# Designing a minibinder against a putative phage coat protein

The target is a putative coat protein from unclassified Caudoviricetes, or possibly one domain of it.

Target sequence: MNTGKLKDRIKLLKKTPAKDSKGVTNKYDFIVIDSFRGNYRGLPGKEILMELAQINLRGGTLLTRYYKNANEDYMIKVNDGEIYEIVTFEHNDNKTSTLWTLRRARV

Starting minibinder sequence: QKTREERRQEDLLFSLRVIFLIYKSALKSGDMSPSNLRKIKKILFKILRQRKEHSPEERAIKAFLENN

Predicted structure:
């Protein structure tokens, strides 16, 4: 894969339950567990997609180098901006890249 | 060399792929209200009405709606 296209700064976050002496989790911490480069491509801002924004449905794709330990329960922060939930991910056949499908987190 | 129309088609197909995956995830998880899911389908039908018959995007939307 050509890494010259991976110009976005990506932070991988783990959503961790706040510790409670009784084990009940009512709050979450976001812990940075890794950082790397990627190419984020957001949904274009066309008329129809602006209707999706009215219901907070924003997202896009993120292309990175192969990330062996990808997990849909992690979160993604792009360029110190918005935090995204991982809808799904797919490794290419040669295991040189990972394509993540993201949607904007509601937090 | 890609034409302007081919680029617009590719951008639309990219957007549809993302929307389909988000929709399927929301259905499975229950994270999205039925009203919002219905709004997404209405947007897909709006796109369907605006596209050339037998286009790749028409086929993608029809296939998605038949299975979801």
């Amino acid at each position: 894969m050509n890494t010259g296209k991976l110009k976005d700064r990506i932070k991988l976050l783990k959503k961790t339950p706040a510790k409670d002496s009784k084990g009940v989790t009512n709050k979450y911490d976001f812990i940075v567990i890794d950082s790397f480069r990627g190419n984020y491509r957001g949904l274009p801002g066309k008329e129809i997609l602006m209707e999706l924004a009215q219901i907070n449905l924003r997202g896009g794709t993120l292309l990175t180098r192969y990330y062996k330990n990808a997990n849909e329960d992690y979160m993604i922060k792009v360029n110190d901006g918005e935090i995204y939930e991982i809808v799904t991910f797919e490794h290419n056949d040669n295991k040189t890249s990972t394509l993540w499908t993201l949607r904007r987190a509601r937090v | 060399q890609k034409t302007r129309e081919e680029r617009r088609q590719e951008d639309l197909l990219f957007s549809l792929r993302v929307i389909f995956l988000i929709y399927k995830s929301a259905l499975k998880s229950g994270d999205m209200s039925p009203s919002n899911l219905r709004k997404i389908k209405k947007i897909l039908f709006k796109i369907l009405r605006q596209r050339k018959e037998h286009s790749p995007e028409e086929r993608a939307i029809k296939a998605f709606l038949e299975n979801n």

All structures and outcomes here come from computation, and none has been measured experimentally.

## Candidate 1: F14A

F14A shortens Phe14, a residue in the binder's first helix that rests against the target's Arg41 and Thr61. The candidate underperforms the starting design in silico. Alanine keeps no steady hold on the target, probably because its methyl group cannot reach the surface the ring covered.

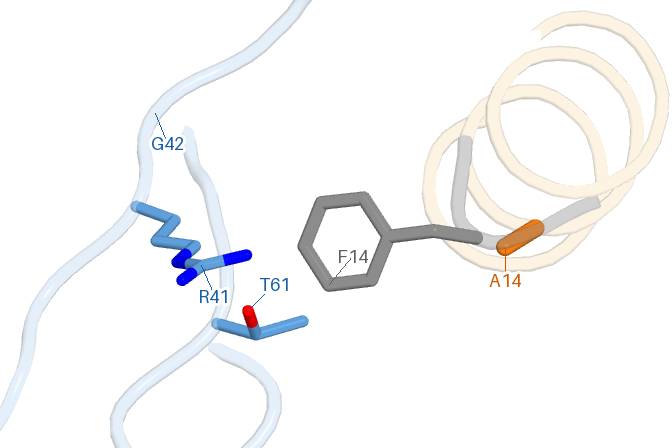
F14A beside target Arg41, Gly42 and Thr61, with the old side chain in gray, the new one in orange and target residues in blue. These views use one predicted model apiece and draw its polar contacts as dashes; only those that persist from model to model count as bonds in the text.

## Candidate 2: N36E

In the binder's second helix, Asn36 lies against target Ile55. With N36E, the candidate outperforms the starting design in silico and becomes the running best. Glutamate forms a salt bridge with target Arg106, a plausible source of the gain. Contacts also shift along the first helix, where binder Asp11 loses its bridge to target Arg41.

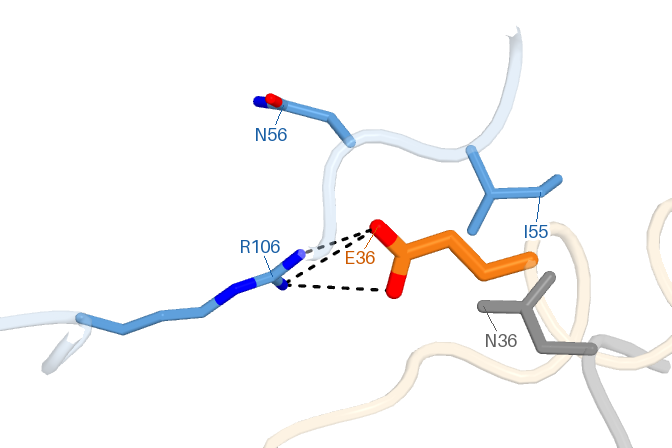
N36E with target Ile55, Asn56 and Arg106.

## Candidate 3: K46R

Binder Lys46, also in the second helix, both packs against and pairs its charge with target Glu51. K46R underperforms in silico and is dropped. Arginine keeps the salt bridge but loses the packing, suggesting that side-chain shape matters here as well as charge.

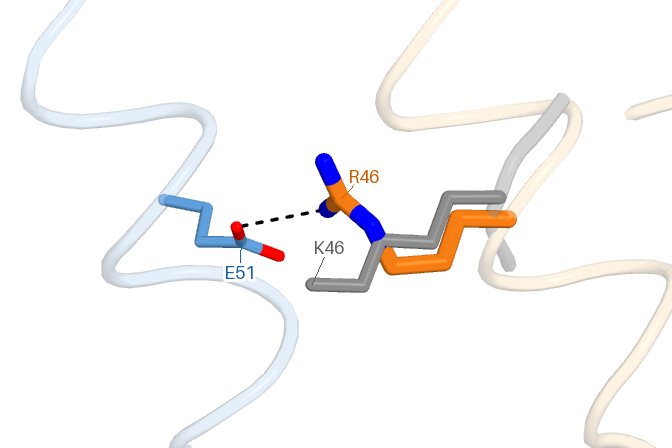
K46R with target Glu51.

## Candidate 4: S15L

S15L replaces Ser15, a first-helix binder residue that only grazes target Leu49. In silico, the result underperforms the running best by a wide margin. Leucine reaches target Pro44, but the added bulk may keep the helix from seating well.

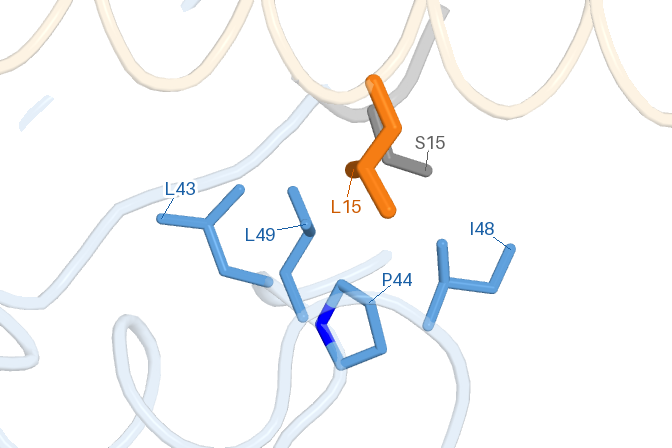
S15L among target Leu43, Pro44, Ile48 and Leu49.

## Candidate 5: S15F

S15F puts an aromatic ring in place of the same lightly touching serine. This candidate also underperforms heavily in silico. Phenylalanine meets target Arg41, Leu43 and Pro44, so gaining contacts does not guarantee a better design. As with leucine, crowding is a likely explanation.

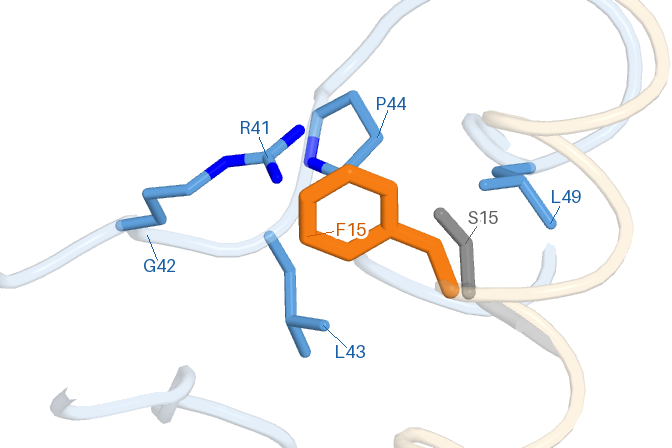
S15F with target Arg41, Leu43, Pro44 and Leu49.

## Candidate 6: I43V and R51K

I43V trims a second-helix binder residue that contacts target Glu51, Leu52 and Ile55, while R51K changes a loop residue that brushes target Ile48. Together they underperform in silico. Valine no longer reaches target Ile55, and lysine remains peripheral. Lost hydrophobic packing could be responsible, though neither mutation is tested alone.

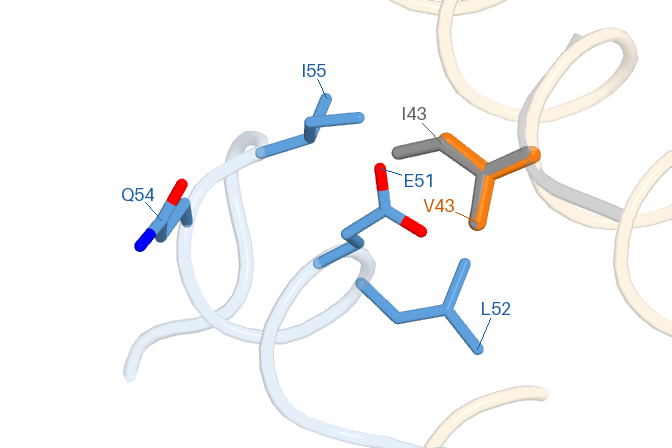
I43V with target Glu51, Leu52, Gln54 and Ile55.

## Candidate 7: L12R and S29Q

L12R and S29Q both alter the binder's first helix, where Leu12 rests on target Ile48 and Leu49, and Ser29 hydrogen-bonds to target Arg103. The candidate roughly matches the running best in silico and is not kept. Arginine still touches target Ile48, while glutamine only skims Arg103. The lost contacts may matter little, or be offset by binder Arg51 settling against target Ile48.

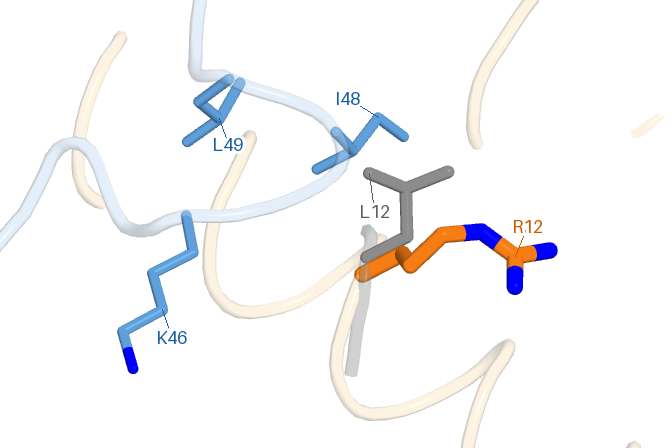
L12R with target Lys46, Ile48 and Leu49.

## Candidate 8: R8S and Y23Q

R8S changes a first-helix binder residue with no lasting target contact, and Y23Q removes a ring on that helix that leans on target Leu57. The pair severely underperforms in silico. No reliable bound arrangement emerges. Losing the tyrosine's packing is a possible cause, but the arginine's removal may also contribute.

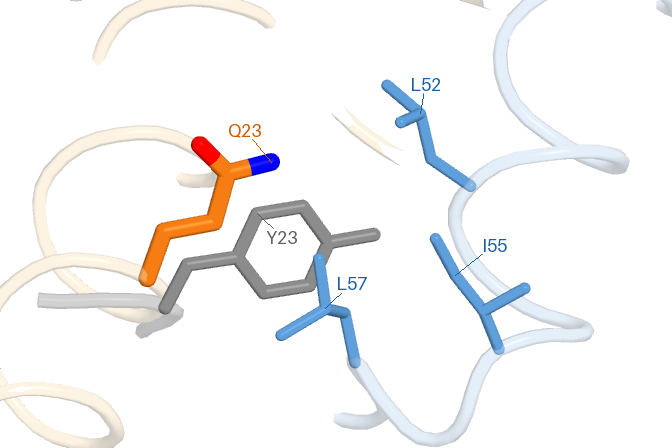
Y23Q with target Leu52, Ile55 and Leu57.

## Candidate 9: F14H and I22W

F14H and I22W alter the binder's first helix. At this stage, Phe14 contacts target Thr61 and Leu99, and Ile22 contacts target Gly59 and Arg103. The candidate outperforms the running best in silico, and both mutations are carried forward.

Histidine stays against target Thr61. Tryptophan spreads across target Leu43, Leu52, Leu57, Arg58, Gly59, Val87, Leu102 and Arg103, and hydrogen-bonds to the backbone of Leu102. Its indole ring suits a largely hydrophobic pocket with a backbone acceptor, although its share of the gain cannot be separated from histidine's.

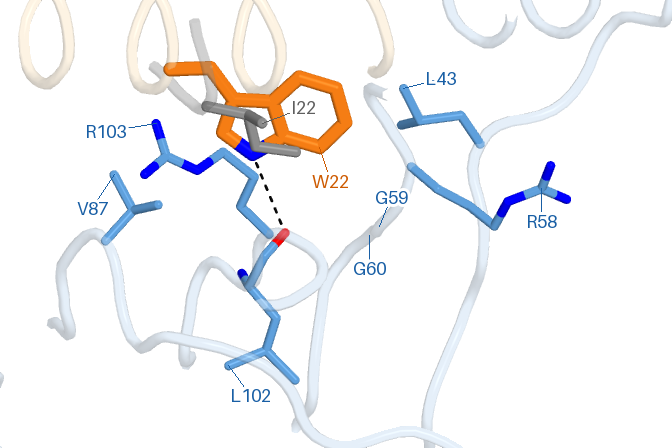
I22W among target Leu43, Arg58, Gly59, Val87, Leu102 and Arg103.

## Candidate 10: D31E

Asp31, in the loop between the binder's helices, forms a salt bridge with target Arg103 while lying near the like-charged target Glu85. D31E performs about as well as the running best in silico and is set aside. Glutamate keeps both the attraction and the repulsion, which probably explains the lack of change.

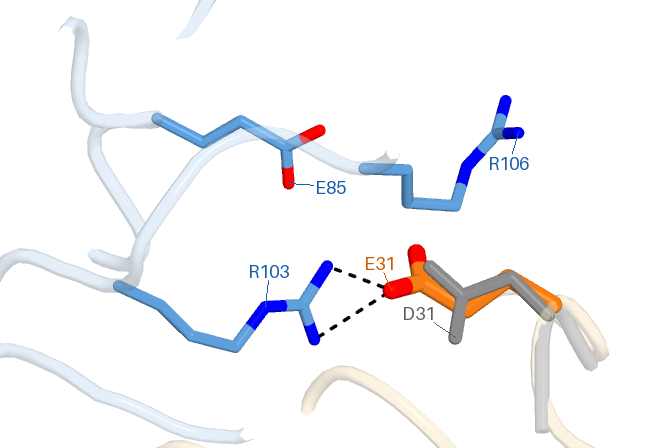
D31E with target Glu85, Arg103 and Arg106.

## Candidate 11: I40F and I43L

I40F and I43L reshape the binder's second helix, where Ile40 touches target Ile55 and Leu57, and Ile43 touches target Glu51 and Leu52. In silico, the combination underperforms badly. Both new residues keep those partners, but binder Asp31 and Met32 lose contact with target Arg103. The altered shapes may displace the neighboring loop.

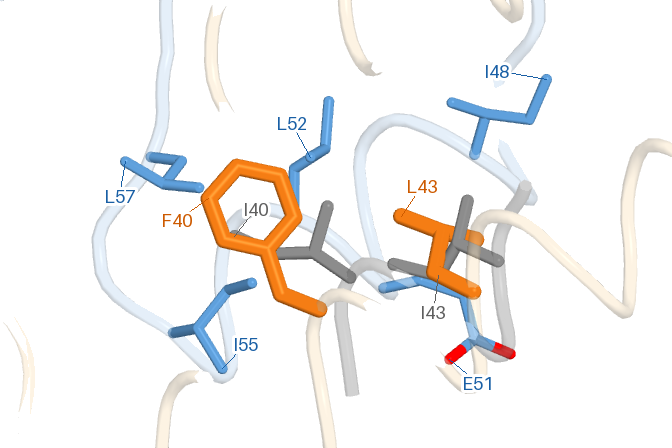
I40F and I43L with target Ile48, Glu51, Leu52, Ile55 and Leu57.

## Candidate 12: L21K and D31E

L21K changes a first-helix binder residue lying across target Thr88 and Thr101, while D31E again lengthens the acid paired with target Arg103. This combination outperforms the running best in silico and takes its place.

Lysine preserves the threonine contacts with its hydrocarbon chain and adds a salt bridge to target Glu90. Binder Glu31 keeps the aspartate's partners, and binder His14 gains a hydrogen bond to the backbone of target Gly42. Since D31E alone makes little difference, L21K is the likely driver.

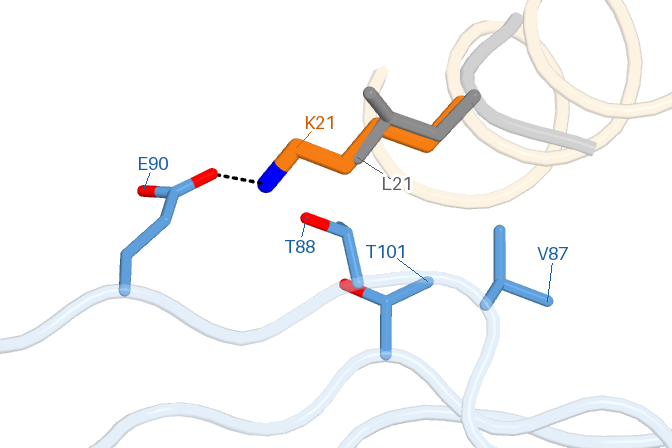
L21K with target Val87, Thr88, Glu90 and Thr101.

## Candidate 13: S15H

Binder Ser15 now sits just within reach of target Leu43, Pro44 and Ile48. S15H underperforms sharply in silico. The complex can no longer be modelled with confidence. Polar histidine joins leucine and phenylalanine in faring poorly here, which points to size as the shared problem.

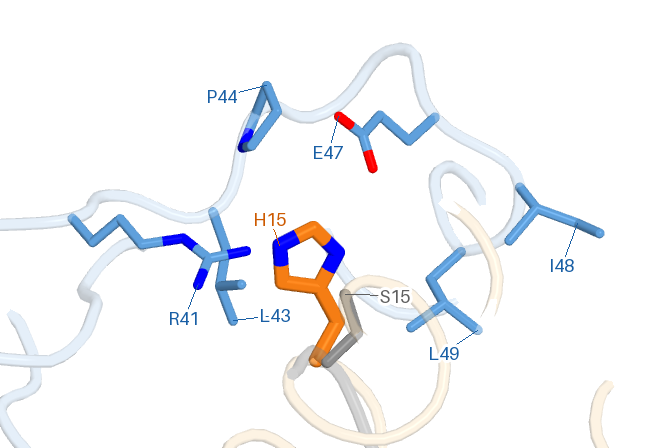
S15H with target Arg41, Leu43, Pro44 and Ile48.

## Candidate 14: H14Y

H14Y replaces binder His14, which lies against target Arg41, Leu43 and Thr61 and hydrogen-bonds to the Gly42 backbone. The candidate greatly underperforms in silico. Tyrosine touches target Pro44 and hydrogen-bonds to Thr61, but gives up Leu43 and the backbone bond. Binder Val18, Ile19 and Trp22 also lose some packing, so the longer side chain may shift the helix.

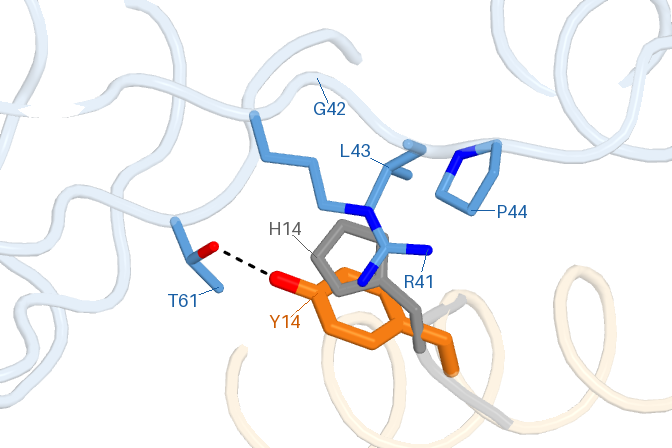
H14Y with target Arg41, Gly42, Leu43, Pro44 and Thr61.

## Candidate 15: V18N

Val18, in the binder's first helix, nestles against target Leu43 and Gly60. With V18N, the design underperforms drastically in silico. Its placement on the target becomes uncertain, perhaps because a polar amide is costly to bury in this snug, nonpolar spot.

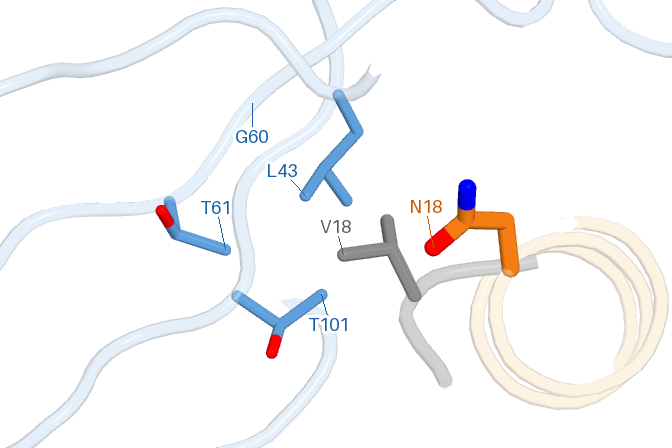
V18N with target Leu43, Gly60, Thr61 and Thr101.

## Candidate 16: V18L and I19F

V18L enlarges that same valine, and I19F enlarges its neighbor in the binder, Ile19, which contacts target Leu43 and Leu52. The running best far outperforms this candidate in silico. No dependable complex is predicted. Both replacements are hydrophobic, so overfilling is plausible, but either could be responsible.

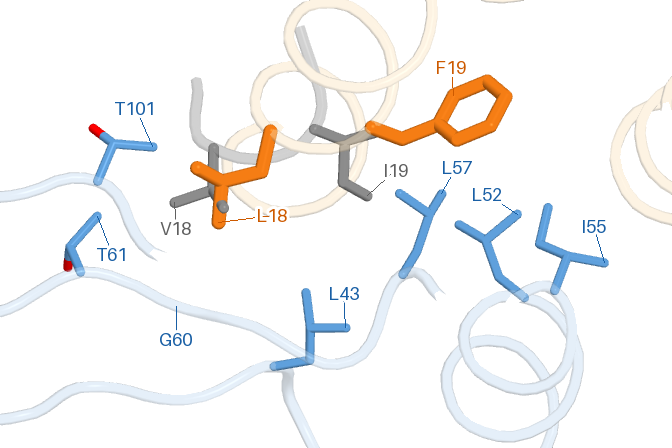
V18L and I19F with target Leu43, Leu52, Leu57 and Gly60.

## Candidate 17: L12Q and E31M

L12Q changes binder Leu12, now only glancing off target Ile48, and E31M removes the binder charge that pairs with target Arg103. Once more the result underperforms steeply in silico. The prediction settles on no trustworthy arrangement. Position 12 accepts arginine in an earlier candidate, making the lost salt bridge the stronger suspect, though the mutations are not separated.

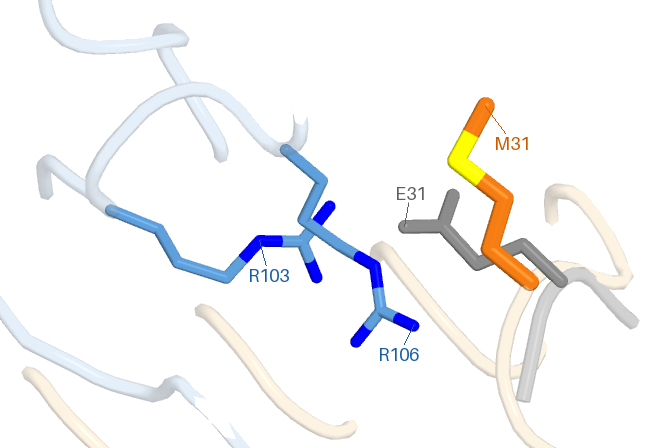
E31M near target Arg103 and Arg106, with the variant superimposed on the earlier design's pose.

## Candidate 18: I19V and E31L

I19V shortens the binder residue touching target Leu43 and Leu52, while E31L replaces the acidic partner of target Arg103. In silico, the pair underperforms by a large margin. Valine retains only target Leu52, and the new leucine finds no steady partner. Binder His14 also loses its backbone hydrogen bond. Thinner packing and the missing charge may both contribute.

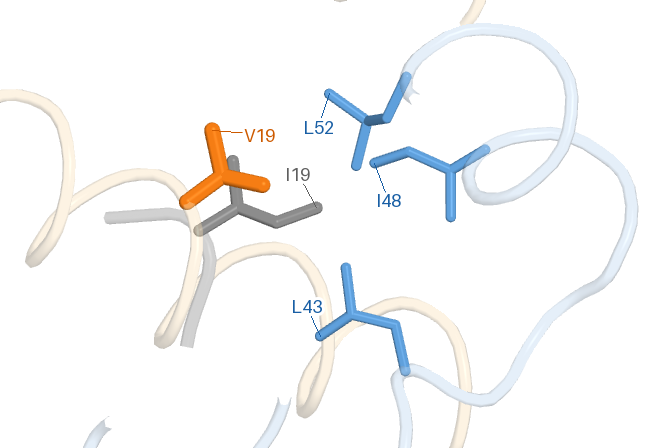
I19V with target Leu43, Ile48 and Leu52.

## The final design

The best design overall is candidate 12, carrying F14H, L21K, I22W, D31E and N36E. It far outperforms the starting design in silico, and its interface is predicted with confidence.

Final sequence: QKTREERRQEDLLHSLRVIFKWYKSALKSGEMSPSELRKIKKILFKILRQRKEHSPEERAIKAFLENN

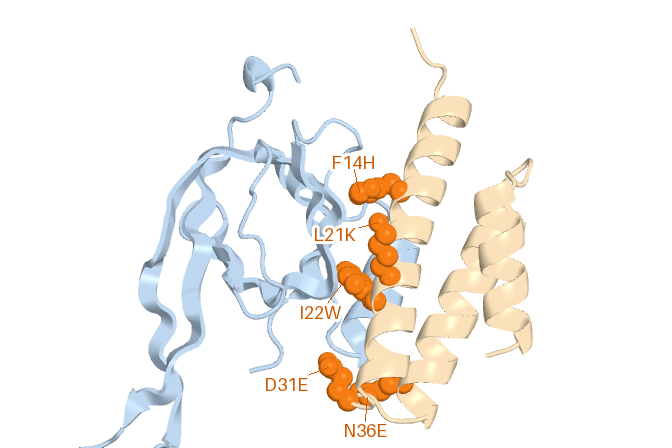
The final complex, with the target in pale blue, the binder in pale orange and the mutated side chains as orange spheres.

## What this target wants from a binder

The predictions favor a closely fitted hydrophobic center. Binder Trp22 fills the pocket bounded by target Leu43, Leu52, Leu57 and Val87 and bonds to the Leu102 backbone. Beside it, binder Val18 and Ile19 cover target Leu43, while binder Ile40, Ile43 and Ile47 follow the target helix from Ile55 to Ile48. Branched aliphatic side chains of these sizes appear to fit best among those tried. At binder position 14, histidine offers a compact ring that can also bond to the target's Gly42 backbone.

Around this center, the predictions favor complementary charges: lysine at binder position 21 for target Glu90, either acid at 31 for target Arg103, glutamate at 36 for target Arg106, and lysine at 46 for target Glu47 and Glu51.

They disfavor bulk at binder position 15, alanine or tyrosine at 14, asparagine at 18 and arginine at 46. Paired mutations also argue, less directly, against resizing the aliphatic core residues, removing binder Tyr23 or neutralizing position 31.